# Fitting a nanobody to a nucleoside phosphorylase

A tyrosine, with a broad ring for packing and a hydroxyl for hydrogen bonding, stands out on one strand of our target, a bacterial pyrimidine/purine nucleoside phosphorylase. The binder facing it is a 117-residue nanobody. Every structure here, and every rise or fall in binding, is computed rather than measured.

Target sequence: MSQFDNVSVVKKANLYFDGKCVSHTVTFADGTRKTLGVIFPAALTFNTGAPEIMEINAGVCRVRLAGSDEWKTYGAGQQFDVPGNSSFDIEVTETLDYVCHFG

Starting nanobody: QVQLQESGGGLVQAGGSLRLSCKASGIILRYNNTTWYRQAPGKERELVALISSTGRTRTVDSVKGRFTISRDNVQNTVYLEMNNLKPEDTAVYYCNAKIAPSGLEYWGQGTQVTVSS

This is the structural model for those sequences.
């Protein structure tokens, strides 16, 4: 079972889309941050500011990056990259458990 | 680049009205919560109003009934309509957007609102 060691966790949750997406921010000793979160079944669109890697721990979704017609399916053990200053559509069919790496 | 630009601040007499605008570029405000904060001199920055991605709104008790937050999805702009302004509403007003899944926050530079008695 993978884990992050020796991190600070921001106690107040991040709530998005009226609670369809929830996360906590973790801060590492070197000052980098990541979010650990869940997305409940829904069809949503996310903005990106910085480039992101979405690491999927559990659940099922399909993702369409901005500017593409192609949907790709992801589940546990998979990840996808999103460019910064962009967006992606996601359709979650089984609650998604993720780590968002960004920067 | 993500940018939030506030406008519409100024000097107004007590009882008057202002409408603040927060225009975004680089993100689409409909996909996140957008929040107005304010900070008076010597005070902590405080939340004033929030509009969610689905259009649900919340305002703090001190401004309830006087301030209304709204969003124009075509213009990618969030507004704060401020009515019946009081001297205690004097502050710099900031627009904030927090995006998922990264949790990155973006702030505007602020717009000054000064309410004279």
């Amino acid at each position: 079972m993978s884990q992050f060691d020796n991190v600070s966790v921001v106690k107040k949750a991040n709530l998005y889309f009226d609670g369809k997406c929830v996360s906590h921010t973790v801060t590492f000793a070197d000052g980098t941050r990541k979010t650990l979160g869940v997305i409940f079944p829904a069809a949503l669109t996310f903005n990106t500011g910085a480039p992101e890697i979405m690491e999927i721990n559990a659940g099922v979704c399909r993702v369409r990056l901005a500017g593409s017609d192609e949907w790709k399916t992801y589940g546990a053990g998979q990840q996808f990259d999103v460019p910064g200053n962009s967006s992606f559509d996601i359709e979650v069919t089984e609650t998604l458990d993720y780590v968002c790496h960004f920067g | 680049q993500v940018q939030l630009q506030e406008s519409g601040g100024g000097l107004v007499q007590a009882g008057g009205s202002l409408r603040l605008s927060c225009k975004a570029s680089g993100i689409i405000l409909r996909y996140n919560n957008t929040t107005w904060y304010r900070q008076a001199p010597g005070k902590e920055r405080e939340l004033v109003a929030l509009i969610s991605s689905t259009g649900r709104t919340r305002t703090v008790d001190s401004v309830k009934g006087r301030f209304t937050i709204s969003r124009d999805n075509v213009q990618n702009t969030v507004y704060l309509e401020m009515n019946n302004l009081k001297p205690e509403d004097t502050a710099v007003y900031y627009c904030n957007a927090k995006i998922a899944p990264s949790g990155l926050e973006y702030w505007g530079q602020g717009t000054q609102v000064t309410v004279s008695s």

Numbering runs sequentially along each chain, without an antibody scheme, and residues belong to the nanobody unless identified as the target's.

That tyrosine is target Tyr16. Of the nanobody's three binding loops, CDR3 starts out against it and reaches into a largely hydrophobic pocket, CDR1 lies by target Asn47, and CDR2 meets target Phe17 and Asp18. Each variant is built on the baseline, meaning the best design so far, and compared with it.

## The polar contacts around the pocket

Does the variant with Lys98 to Arg and Tyr106 to Glu retain, exceed or fall short of the baseline's predicted binding? It falls short.

In CDR3, arginine keeps lysine's hydrogen bond to target Asn14, while glutamate gives up tyrosine's faint contact with target Gly49 and Ala50. Hydrogen bonds form elsewhere, but the one from Asn33 to the backbone of target Leu15 disappears. This mixed exchange offers no clear cause, and the starting design stays.

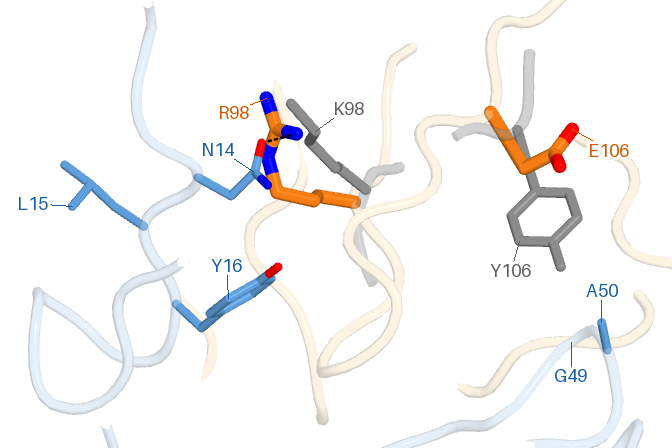
Lys98 to Arg and Tyr106 to Glu near target Asn14, Tyr16, Gly49 and Ala50, with old side chains gray, new ones orange and target residues blue. Dashes in these pictures mark polar contacts in a single prediction; some don't hold up in repeat predictions, and the text doesn't count them.

Is predicted binding gained or reduced with Arg56 to Gln and Ser102 to His? It is sharply reduced.

In the baseline, Arg56 of CDR2 grazes target Asp18, and Ser102 of CDR3 rests against target Phe102. The variant has no reliable placement on the target. Histidine may crowd a space that suits serine, though either substitution could be responsible.

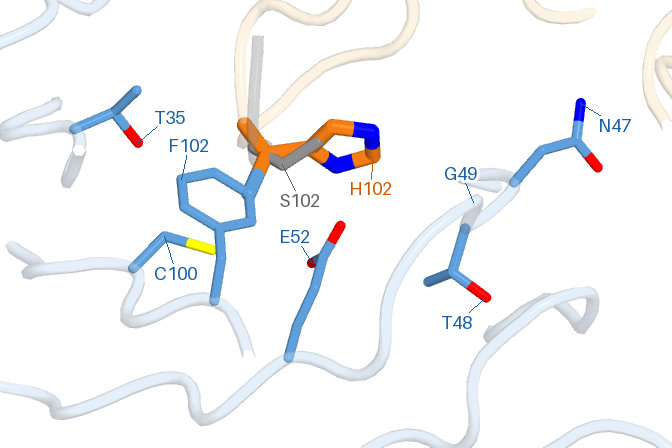
Ser102 to His beside target Thr35, Glu52 and Phe102.

Can you tell whether binding gets worse or better with Ile28 to Gln and Ser52 to Tyr? Better, the prediction says.

Position 28 in CDR1 still hydrogen-bonds to target Asn47 through its backbone. In CDR2, Tyr52 trades serine's hydrogen bond to target Asp18 for a light touch on target Leu15. Thr54 also loses its bond to that aspartate but settles against target Phe17. The new packing may help, and both substitutions enter the baseline.

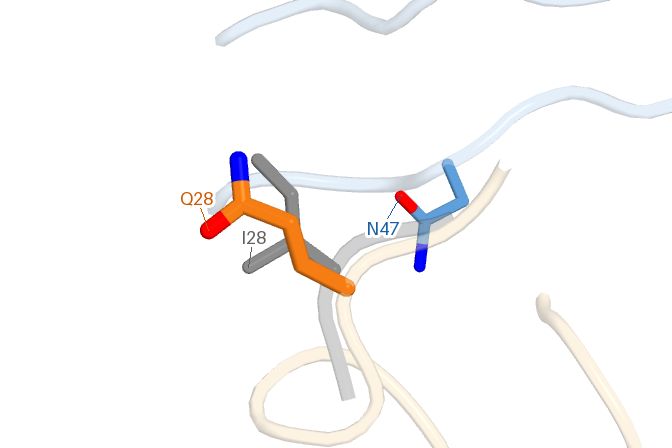
Ile28 to Gln next to target Asn47.

With Asn32 to Leu and Tyr52 to Ile, does modelled binding match, exceed or fall short of the baseline's? It falls short.

Ile52 gains contact with target Asp18, while Thr54 leaves target Phe17. In CDR1, Leu32 only skims target Asn47, as asparagine does. Leucine's side chain cannot form the hydrogen bond seen there in the starting design, which may matter, but the paired substitutions leave the cause open.

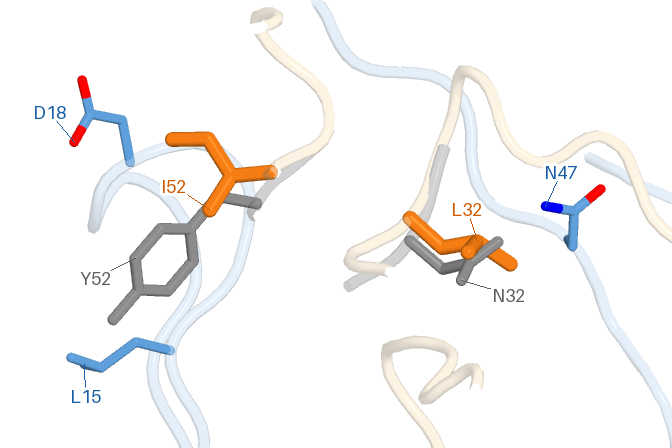
Tyr52 to Ile and Asn32 to Leu with target Leu15, Asp18 and Asn47.

## The pocket and its rim

Do Tyr31 to Phe and Pro101 to Arg raise or reduce expected binding? They reduce it greatly.

Tyr31 in CDR1 normally lies against target Thr45 and Asn47. Pro101 in CDR3 nestles among target Phe46, Glu52, Met54, Phe88, Tyr98 and Cys100, its backbone hydrogen-bonded to target Thr35. No dependable complex emerges for the variant, plausibly because a long, charged arginine suits this mostly oily pocket poorly.

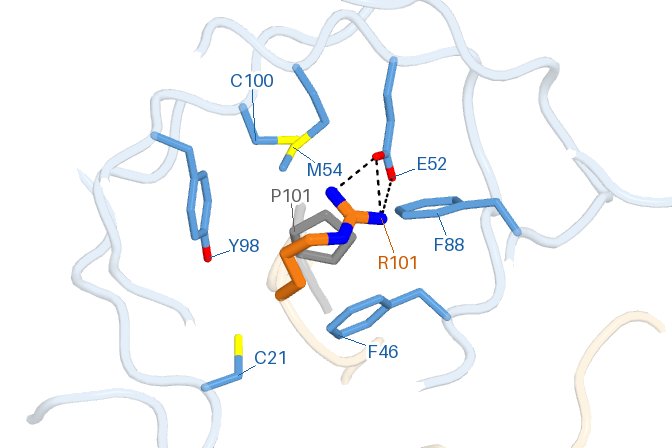
Pro101 to Arg among target Phe46, Glu52, Met54, Phe88 and Tyr98.

Would you expect binding to get worse or better with Asn33 to Ser and Leu104 to Tyr? Much worse, by the prediction.

The baseline uses Asn33 in CDR1 to bond to the backbone of target Leu15, and Leu104 in CDR3 to cover target Ala50 and Phe102. Serine may be too short or tyrosine too bulky, but the variant's position is too uncertain to tell.

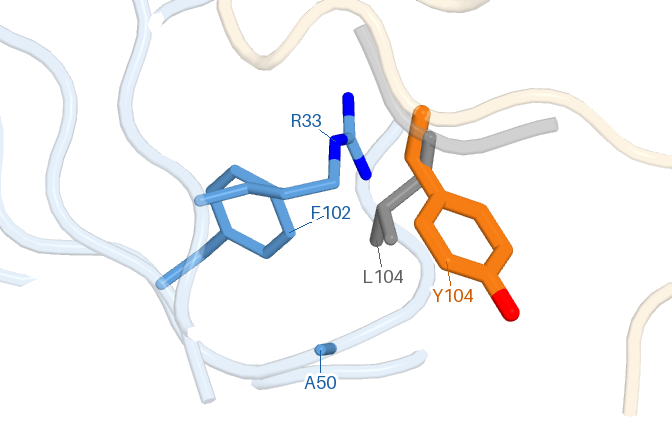
Leu104 to Tyr near target Arg33, Ala50 and Phe102.

Does a variant carrying Gln28 to Ile and Leu104 to Asp keep, surpass or trail the baseline's predicted binding? It trails far behind.

No convincing arrangement is found. Isoleucine already supports the backbone bond to target Asn47 in the starting design, so suspicion leans toward Asp104, which puts a charge where leucine meets the target's nonpolar Ala50 and Phe102.

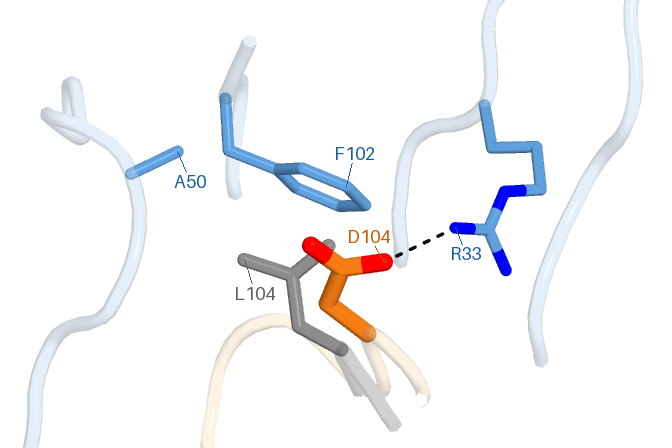
Leu104 to Asp with target Arg33, Ala50 and Phe102.

Is computed binding gained or lost with Arg58 to Asn and Leu104 to Phe? Much of it is lost.

Replacing Arg58 in CDR2 removes a positive charge near target Lys12, and phenylalanine keeps position 104 hydrophobic, yet the nanobody finds no clear seat. Leucine's shape may matter against target Ala50 and Phe102, although each of its replacements comes with another substitution.

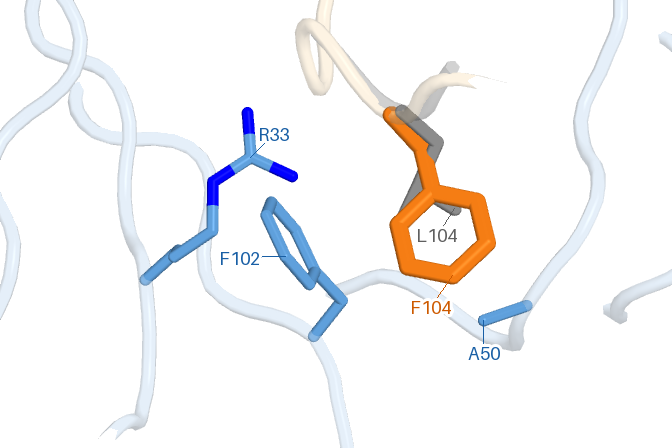
Leu104 to Phe beside target Arg33, Ala50 and Phe102.

## Along the strands bearing target Asn47 and Tyr16

Can you say whether binding worsens or improves with Tyr31 to Thr and Ile99 to Met? It is predicted to worsen severely.

Thr31 hydrogen-bonds to target Asn47 but gives up the ring's packing there and on target Thr45. In CDR3, Met99 keeps isoleucine's contacts with target Asn47 and Thr48 and adds a backbone bond to target Tyr16. Meanwhile, Ile27 slips off target Asn47, and Pro101 off target Cys100. The lost packing may outweigh the new bonds.

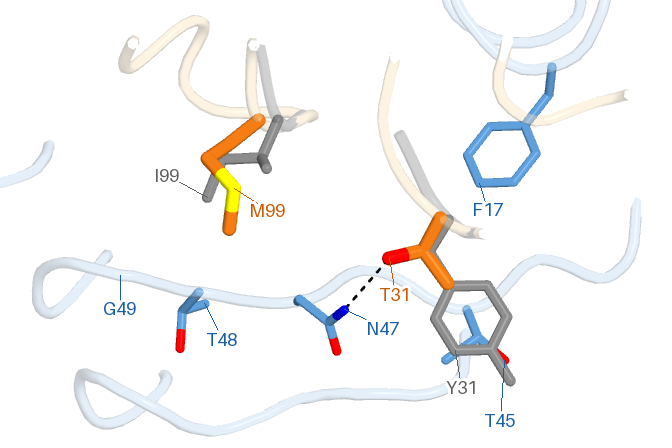
Ile99 to Met and Tyr31 to Thr around target Thr45, Asn47 and Thr48.

With Ser53 to Met and Lys98 to Gln, does predicted binding equal, exceed or fall below the baseline's? It falls far below.

Met53 in CDR2 keeps serine's contact with target Phe17 and reaches target Tyr16, while Thr54 loses that phenylalanine. Gln98 still hydrogen-bonds to target Asn14 but no longer packs against it. These modest shifts do not explain so large a drop, though losing lysine's charge may contribute.

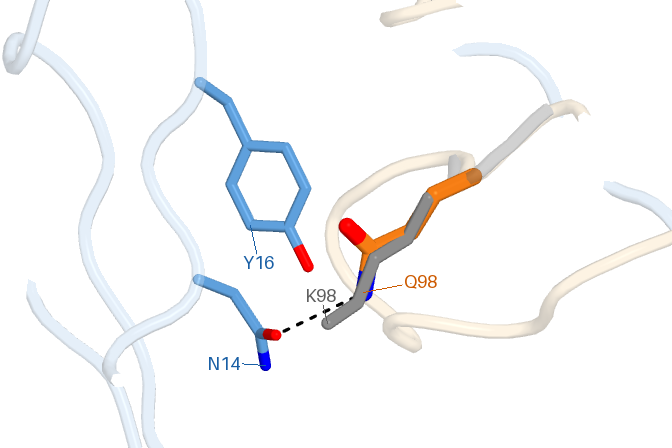
Lys98 to Gln beside target Asn14 and Tyr16.

Is modelled binding gained or reduced with Tyr52 to Arg and Ser102 to Arg? It is heavily reduced.

Long, charged side chains replace a tyrosine brushing target Leu15 and a serine tucked against target Phe102, and the resulting complex is unresolved. As with histidine, a shortage of room at position 102 is a reasonable guess.

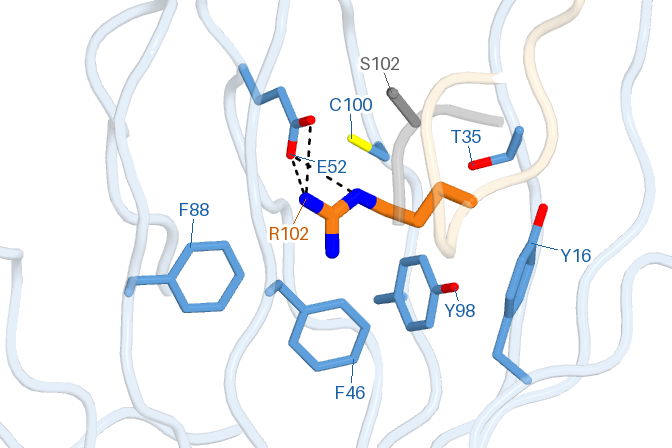
Ser102 to Arg among target Tyr16, Thr35, Phe46 and Glu52.

Does binding get worse or better with Ile27 to Ala and Arg56 to Ile? Worse, according to the calculation.

Ala27 in CDR1 still touches target Asn47, with less surface to offer. Arg56 forms a salt bridge with target Asp18 in this baseline, and isoleucine can only lean against that carboxylate. A regained bond from Asn32 to target Asn47 apparently does not compensate.

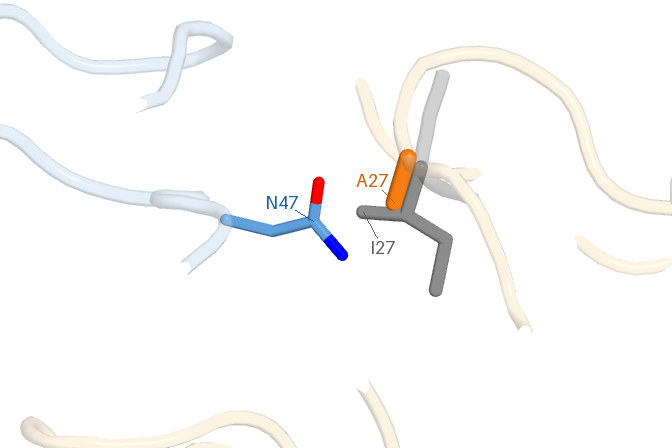
Ile27 to Ala next to target Asn47.

## CDR3 and the target's aromatic rings

Does the variant with Ser53 to Tyr and Pro101 to Phe retain, exceed or fall short of the baseline's expected binding? It falls short.

Tyr53 stays against target Phe17. Phe101 preserves the backbone bond to target Thr35 and much of the pocket packing, reaching target Ile39 while losing target Glu52 and Cys100. New hydrogen bonds appear elsewhere, but Asn33, Thr54 and Ile99 each give up contact. The pocket seems to admit a ring, perhaps at a cost to the surrounding fit.

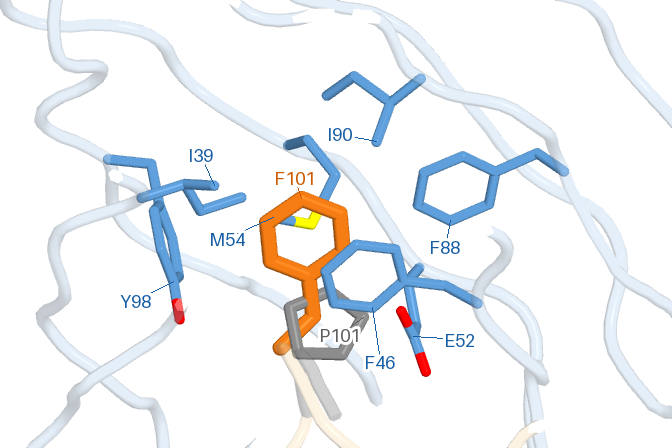
Pro101 to Phe among target Ile39, Phe46, Met54, Phe88 and Tyr98.

Do Ala100 to Ser and Pro101 to Leu strengthen or weaken predicted binding? They weaken it drastically.

The baseline's Ala100 fits against target Tyr16 and Phe46, where a hydroxyl may be unwelcome. Leucine is oily enough for the pocket but lacks the ring with which proline restrains the loop. With no trustworthy structure for the variant, both explanations remain inferences.

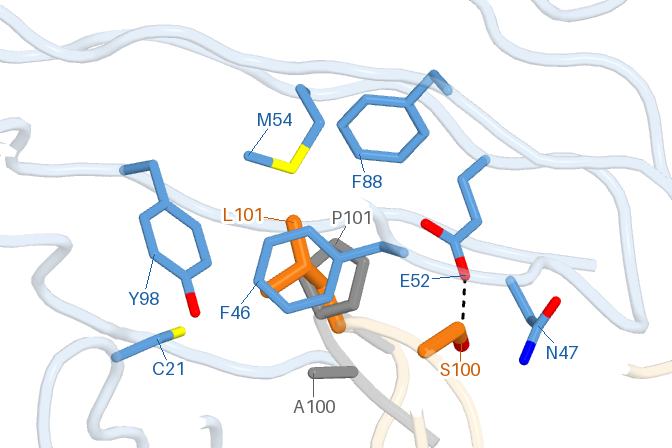
Pro101 to Leu and Ala100 to Ser near target Phe46, Asn47, Met54 and Phe88.

Can you tell whether Tyr52 to Asp and Lys98 to Tyr make binding worse or better? Far worse, in the prediction.

The variant cannot be placed with any certainty. Aspartate replaces a slight contact with target Leu15 and could repel target Asp18, while a stiff tyrosine may not reproduce lysine's fit against target Asn14 and Tyr16.

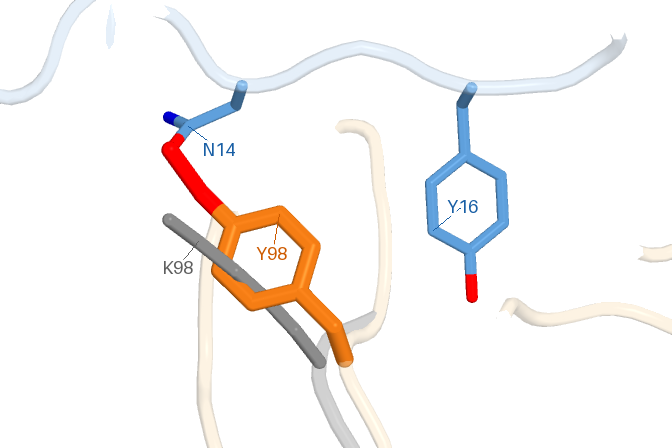
Lys98 to Tyr beside target Asn14 and Tyr16.

With Ala100 to Pro and Pro101 to Ile, does computed binding match, surpass or trail the baseline's? It trails by a wide margin.

Proline moves to the position facing target Tyr16 and Phe46, and a branched side chain takes its place at the pocket. No credible binding geometry results, possibly because shifting the backbone restraint reshapes CDR3.

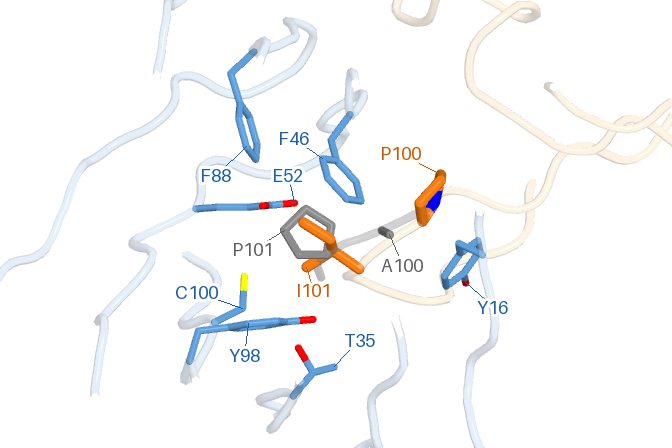
Pro101 to Ile and Ala100 to Pro with target Tyr16, Thr35, Phe46 and Phe88.

## Beside target Asn47 and Asp18

Is predicted binding gained or reduced with Ile27 to Thr and Ile99 to Leu? It is gained.

Thr27 turns a packing contact with target Asn47 into a hydrogen bond, and Asn32 bonds to the same residue. Leu99 keeps isoleucine's hold on target Asn47 and Thr48, although Pro101 loses touch with target Glu52. Polar partners plausibly suit the target's amide, but leucine's shape could also contribute. Both substitutions join the baseline.

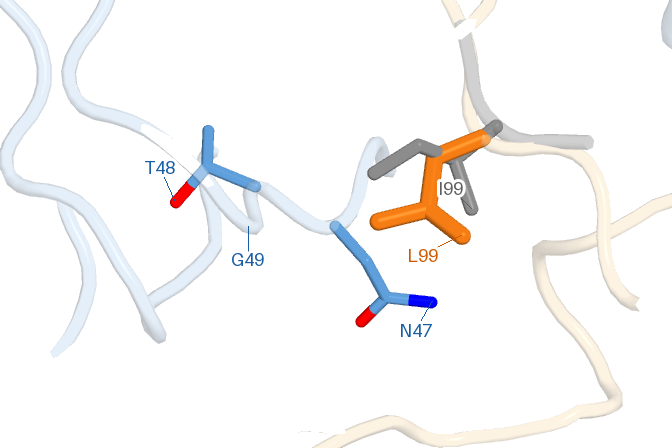
Ile99 to Leu near target Asn47, Thr48 and Gly49.

Would you expect worse or better binding with Tyr52 to Ile and Thr54 to Gly? Better, as modelled.

Ile52 sits against target Leu15 and Asp18, where tyrosine only grazes the leucine. Gly54 surrenders most of threonine's contact with target Phe17 and Asp18, but may let CDR2 relax around the isoleucine. Ile52 also appears in the earlier losing pair with Leu32, so its companions seem to matter. This time both substitutions are kept.

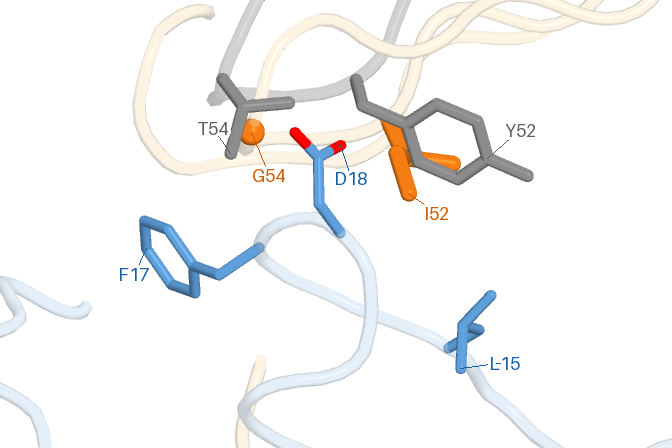
Thr54 to Gly and Tyr52 to Ile beside target Leu15, Phe17 and Asp18.

## The whole interface

That variant is the best design overall, with a well-defined modelled interface and far better predicted binding than the start. Its net substitutions are Ile27 to Thr, Ile28 to Gln, Ser52 to Ile, Thr54 to Gly and Ile99 to Leu.

Final nanobody: QVQLQESGGGLVQAGGSLRLSCKASGTQLRYNNTTWYRQAPGKERELVALIISGGRTRTVDSVKGRFTISRDNVQNTVYLEMNNLKPEDTAVYYCNAKLAPSGLEYWGQGTQVTVSS

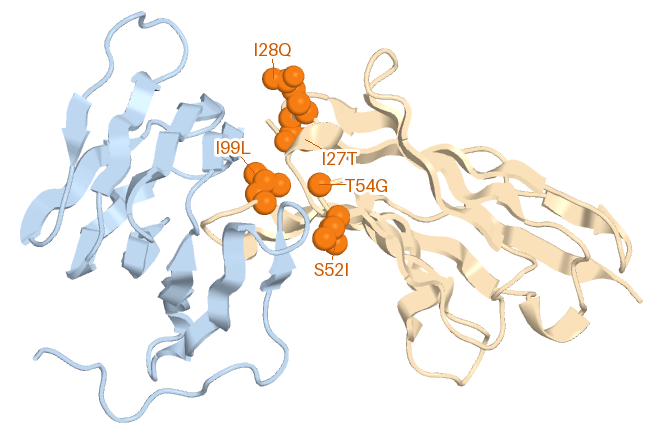
The final complex, with the target pale blue, the nanobody pale orange and side chains that differ from the start as orange spheres.

The predictions favor a compact CDR3 at the heart of the interface, with Pro101 in the hydrophobic pocket and small Ala100 and Ser102 on either side. Around them, they favor Lys98 against target Asn14 and Tyr16, a branched aliphatic residue at 99, and Leu104 over target Ala50 and Phe102.

The gains come mostly around this core. The favored CDR1 offers target Asn47 hydrogen bonds from Thr27, Asn32 and the backbone of Gln28, keeps the ring of Tyr31, and uses Asn33 to reach the backbone of target Leu15. The favored CDR2 pairs Ile52 with Gly54, leaving Ser53 by target Phe17 and Arg56 by target Asp18.

Because the substitutions come in pairs, these preferences are inferences. With that caution, the predictions argue against replacing Pro101, enlarging its neighbors, putting a ring or a negative charge at 104, or giving up established packing simply to add hydrogen bonds.